Researcher: The binder covers a strand face and a neighbouring helix on a small ubiquitin-related modifier from Lolium.

The target: MSGVTSGGGGGDGRMNVKVKGQDGEEVFFRVKGSTRLKKLMNAYCDHKSMRANSFVFLFDGHRINGEQTPGELEMEEGDTIAAMLPQTGG

The starting design, a 79-residue minibinder: MKRVRASFYFAKDGDKLLALIASTEKFEASIEASSEEELLRELASLNLDESVLRRMEEAVESVRRSGKDAFITAEVELR

Modeller: Target F28, F29 and R30 lie on the strand side, and K39, N42, A43, D46 and H47 on the helix. Every structure, and every gain, loss or tie, is computed rather than measured.

Researcher: Round one combines A22G and F27H. In the binder's second strand, A22 rests on target F29; in the following loop, F27 lies against target F28, F29 and R30. Would the variant outcompete the start?

Modeller: Yes, plausibly, so it becomes the current lead. G22 only grazes the target. H27 keeps the backbone hydrogen bond to target N16, leans on F28 and adds a bond to its backbone. A polar ring may suit this strand edge, though either replacement could be responsible.

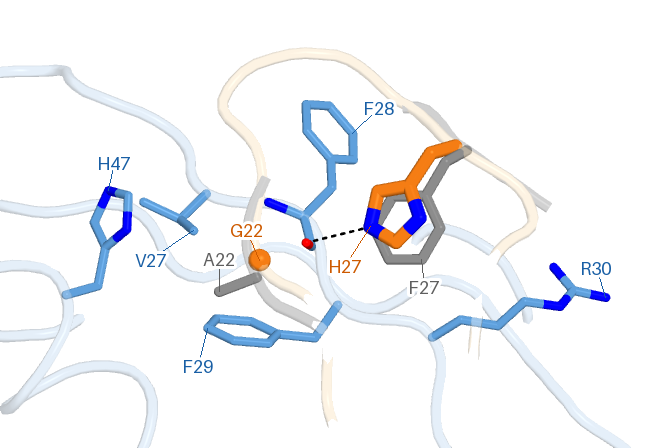
F27H and A22G near target F28, F29 and R30, with old side chains gray, new ones orange and target residues blue. In every panel, a dashed line is a polar contact in that particular model; the discussion ignores those that don't recur across predictions.

Researcher: Would L48P, in a loop, and M56F, in the second helix, disrupt binding? Neither old residue steadily touches the target.

Modeller: No, predicted binding improves, and both join the current lead. The new residues also stay clear of the target, so contacts don't explain the gain.

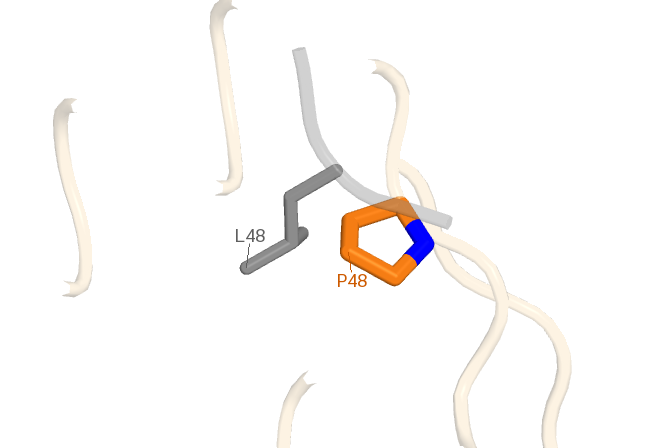
L48P, with no target residue close enough to draw.

Researcher: Is G22Y likely to hurt? The glycine just brushes target V27, F28 and F29.

Modeller: Yes, badly, by prediction. Tyrosine settles against target V27, F29 and A43, but binder S7 loses target H47 and binder H27 loses its packing on F28. The bulky ring probably forces the partners to shift.

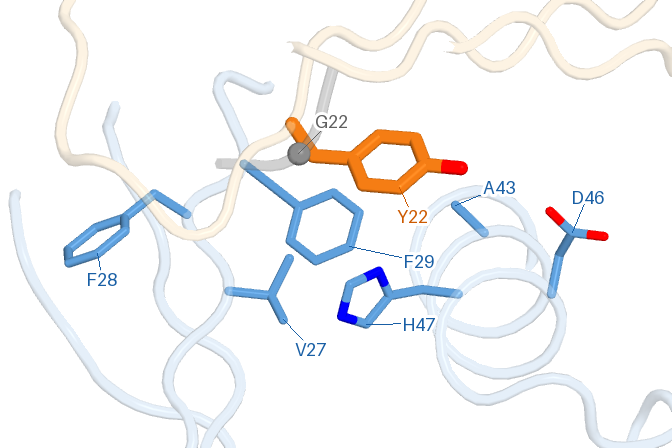
G22Y near target V27, F29 and A43.

Researcher: Say we paired G22Y with L20Q, replacing a second-strand leucine that rests on target K39 and A43. Gain, loss or no real change?

Modeller: A large predicted loss, with no reliable binding position. Crowding and lost nonpolar contact may both contribute.

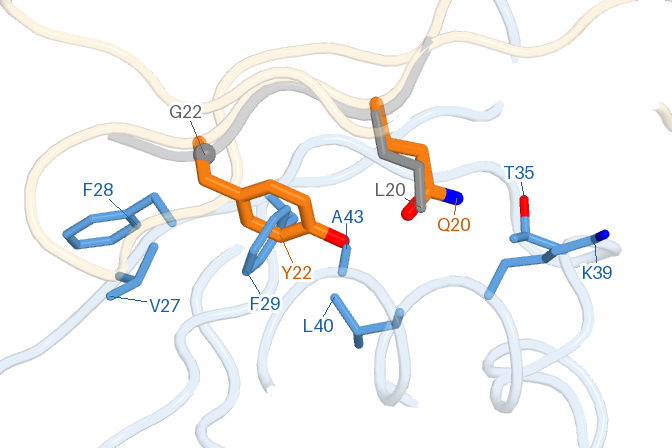
L20Q and G22Y laid onto the earlier design's pose, near target F29, K39 and A43.

Researcher: True or false: K26P, replacing a loop lysine that lies against target F28, would favor binding.

Modeller: True in the predictions, and it joins the current lead. Proline keeps that contact, and binder S30 gains a hydrogen bond to the backbone of target R30. Proline restricts backbone motion, so it may hold the loop in a suitable shape.

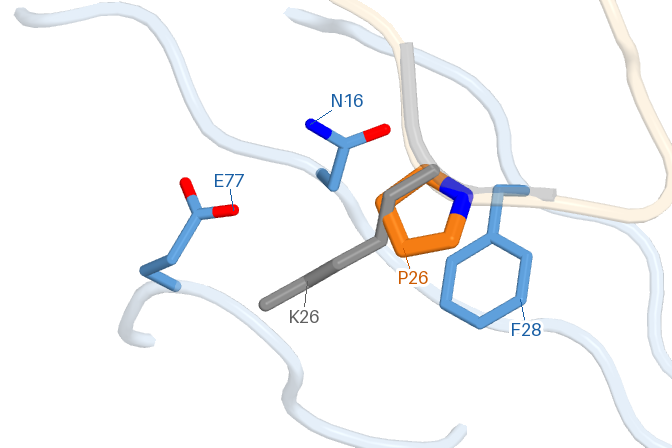
K26P near target N16 and F28.

Researcher: Would L18E with P26Q outcompete the current lead? Second-strand L18 rests on target K39, and P26 on target F28.

Modeller: No, it is predicted to lose heavily. E18 forms a salt bridge with K39 and Q26 still touches F28, but binder K12 and S30 lose their hydrogen bonds to the target. A looser loop or the new charge could be at fault.

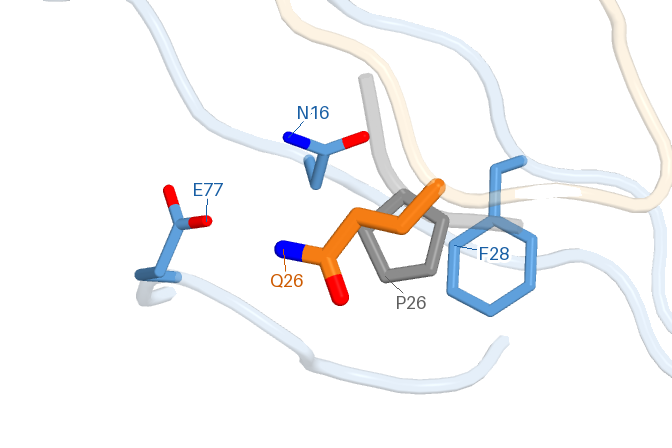
P26Q near target N16 and F28.

Researcher: Would Y9F and D13N, both in the first strand, disrupt binding? Y9 covers target K39, N42 and A43 and hydrogen-bonds to N42; D13 skims K39.

Modeller: No, predicted binding looks undisturbed, and the current lead stays. F9 covers the same residues without the hydrogen bond, while N13 settles against K39. The hydroxyl seems dispensable, unless N13 compensates.

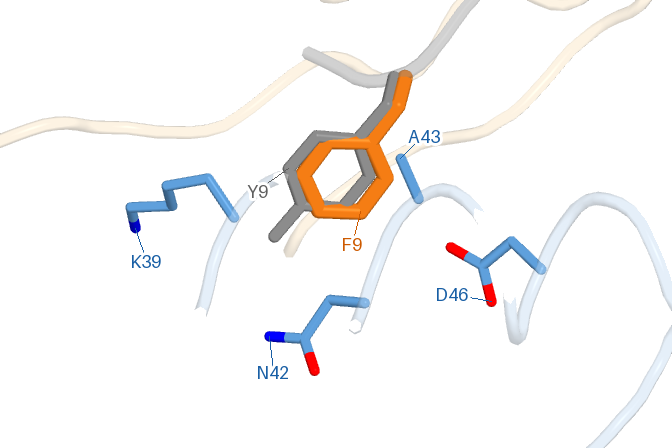
Y9F near target K39, N42 and A43.

Researcher: Are S23I and H27S likely to hurt? Second-strand S23 pairs backbone to backbone with target F28, while H27 bonds to target N16 and F28 and leans on the latter.

Modeller: Yes, the predicted damage is large. I23 keeps the pairing, but S27 retains only the N16 bond, and binder S30 loses its bond to target R30. Serine is probably too short to replace the ring, though isoleucine may share the blame.

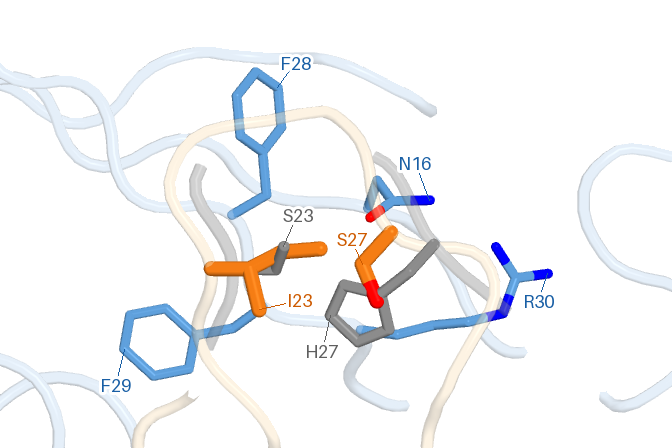
H27S and S23I near target N16, F28 and R30.

Researcher: Say we made only S23L, at that same backbone-paired position. Gain, loss or no real change?

Modeller: A predicted loss. The pairing survives and binder E28 gains a salt bridge to target R30, but binder S30 again loses its bond there. A larger side chain may nudge the adjoining loop.

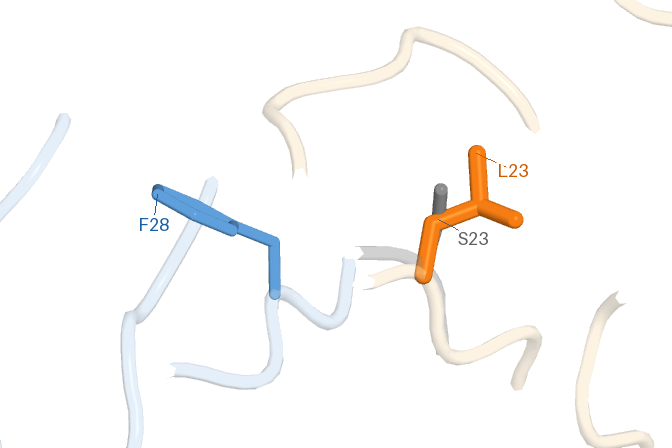
S23L beside target F28.

Researcher: True or false: P26T with S30P would favor binding. P26 rests on target F28, and loop residue S30 hydrogen-bonds with target R14 and R30.

Modeller: False; predicted binding is far worse, with no dependable placement. Proline at 30 has neither a hydroxyl nor a backbone NH to donate, and threonine may loosen the loop. Their effects can't be separated.

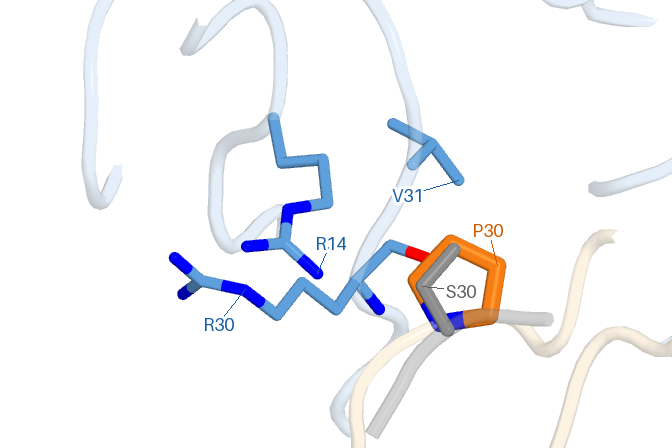
S30P near target R14, R30 and V31.

Researcher: Would H27R with E28D beat the current lead? H27 engages target N16 and F28, and its loop neighbour E28 hardly reaches target R30.

Modeller: No, it is expected to fall far behind. D28 makes a salt bridge with target R30, but R27 gives up the histidine's bonds and packing, and binder S30 loses its R30 bond. The charge pair apparently can't make up for those contacts.

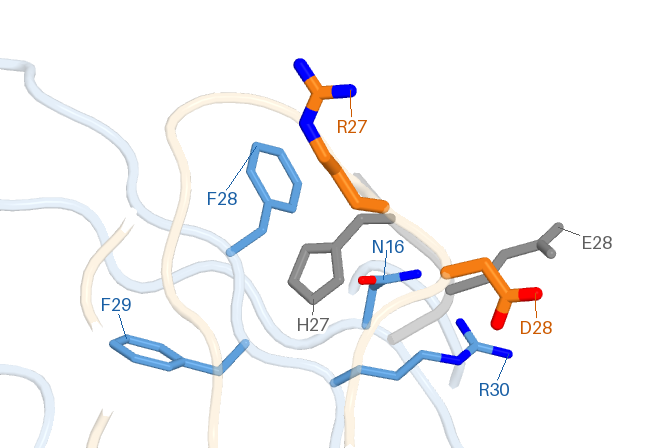
H27R and E28D near target N16, F28 and R30.

Researcher: Would S7D and L20M disrupt binding? First-strand S7 hydrogen-bonds to target H47, and L20 rests on target K39.

Modeller: Yes, predicted binding weakens. D7 keeps the bond and M20 reaches target F29, V31, K39 and L40. However, binder L18, S30 and F71 each give up a contact, which suggests a shifted fit that either replacement could cause.

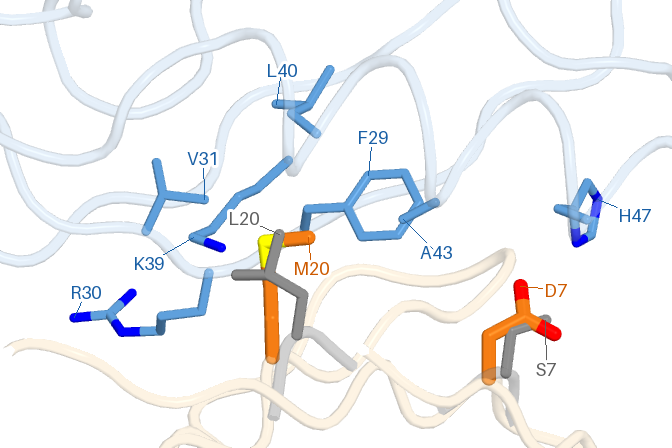
L20M and S7D near target F29, K39 and H47.

Researcher: Is S51E likely to hurt? That second-helix serine has no lasting target contact.

Modeller: No, the modelled interaction stays about the same, and the current lead keeps its serine. Glutamate makes no steady contact either, probably explaining the tie.

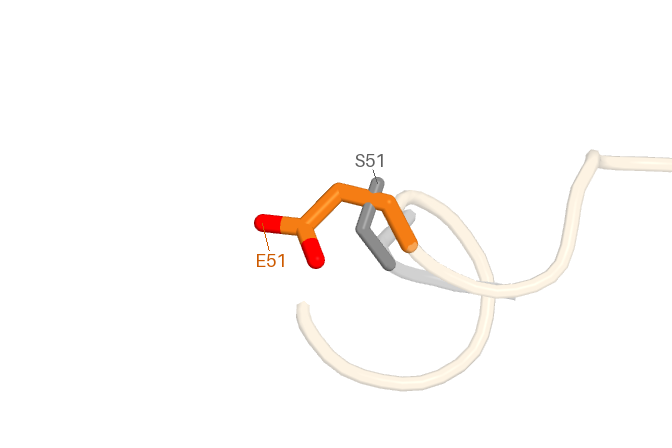
S51E, with no target residue near enough to show.

Researcher: Say we introduced K12N and F71M. First-strand K12 bonds through its backbone to target K39, and fourth-strand F71 lies against target D46 and H47. Gain, loss or no real change?

Modeller: A large predicted loss. N12 keeps the backbone bond, while M71 touches D46 but not H47. A flat ring may cover this end of the helix better, although K12N could matter too.

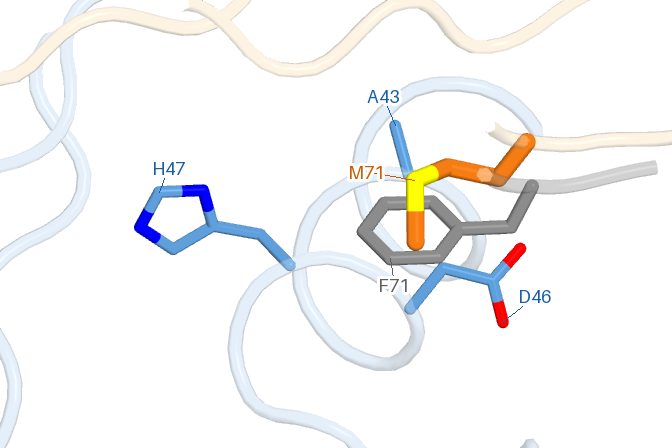
F71M near target A43, D46 and H47.

Researcher: True or false: S7R with D69E would favor binding. S7 bonds to target H47, and loop residue D69 only grazes target N42.

Modeller: False; the predictions strongly disfavor it. R7 forms a salt bridge with target D46 and E69 bonds to N42, yet the hydrogen bond to H47 goes, as do binder F71's contact with H47 and binder S30's bond to target R30. The longer side chains may displace a better arrangement.

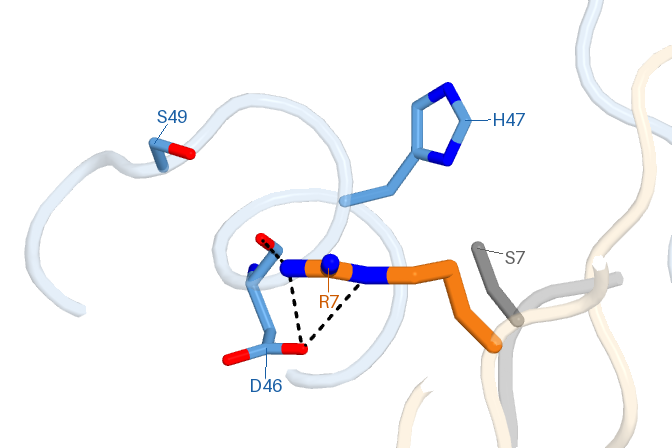
S7R near target D46, H47 and S49.

Researcher: Would L20Q alone, replacing the leucine against target K39, outcompete the current lead?

Modeller: No, it is predicted to lose badly, and no trustworthy pose emerges even without G22Y. Leucine probably shelters the hydrocarbon part of K39 and its nonpolar surroundings, a poor setting for a polar amide.

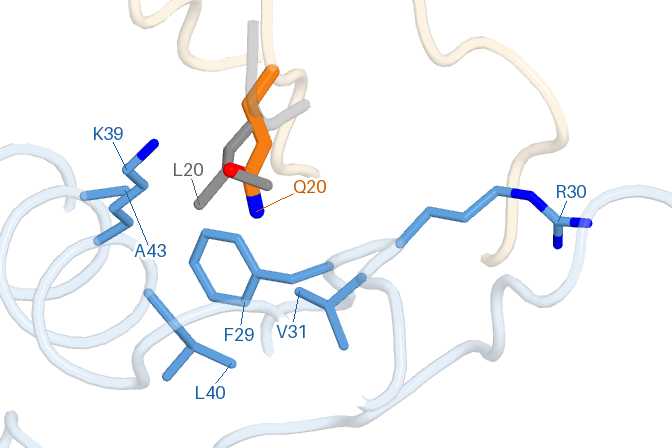
L20Q near target F29, V31, K39 and L40.

Researcher: Would S23L with H27S disrupt binding? S23 pairs with the backbone of target F28, and H27 engages target N16 and F28.

Modeller: Yes, severely, in the predictions. L23 keeps the pairing, but S27 loses hold of F28 and binder S30 loses its bond to target R30. S23L alone costs less, suggesting that the histidine itself matters.

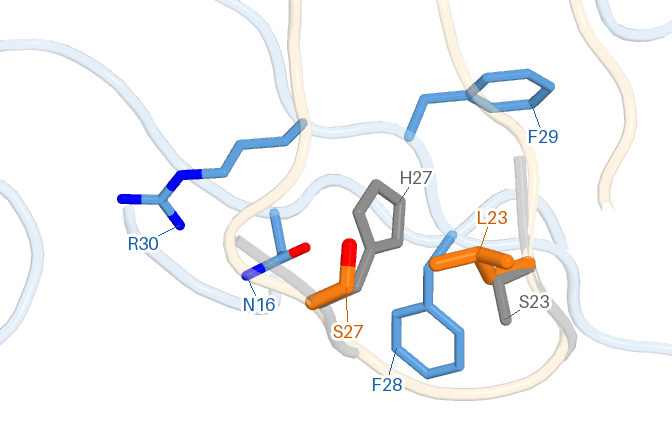
H27S and S23L near target N16, F28 and R30.

Researcher: Which design comes out best, and what does this target want?

Modeller: The round-five design, carrying A22G, K26P, F27H, L48P and M56F. It is predicted to bind far better than the start, with a confidently modelled interface.

Its sequence: MKRVRASFYFAKDGDKLLALIGSTEPHEASIEASSEEELLRELASLNPDESVLRRFEEAVESVRRSGKDAFITAEVELR

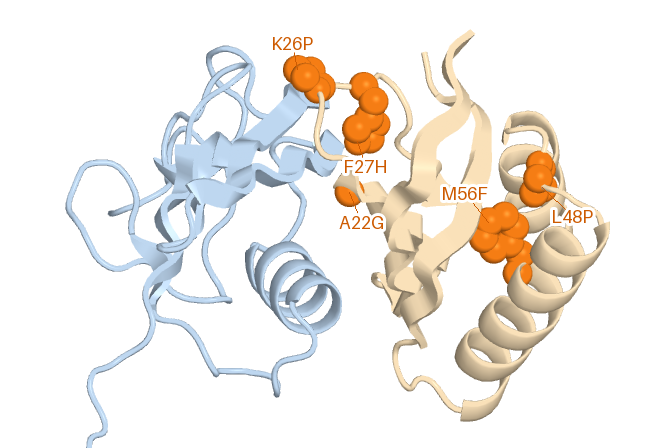
The whole final complex, target pale blue and binder pale orange, with side chains that differ from the start as orange spheres.

Modeller: Along the target's strands, the predictions favor small binder residues at 22 and 23, proline at 26 and histidine at 27 against target F28, and serine at 30 bonding with target R14 and R30. Along its helix, they favor leucines at binder 18 and 20 against target K39, an aromatic ring at 9 over K39, N42 and A43, and serine at 7 and phenylalanine at 71 by target H47. Several of these preferences rest on paired replacements.

The clearest things to avoid, by prediction, are bulk at binder 22 or 23, glutamine at 20, and new salt bridges that come at the expense of existing packing and hydrogen bonds.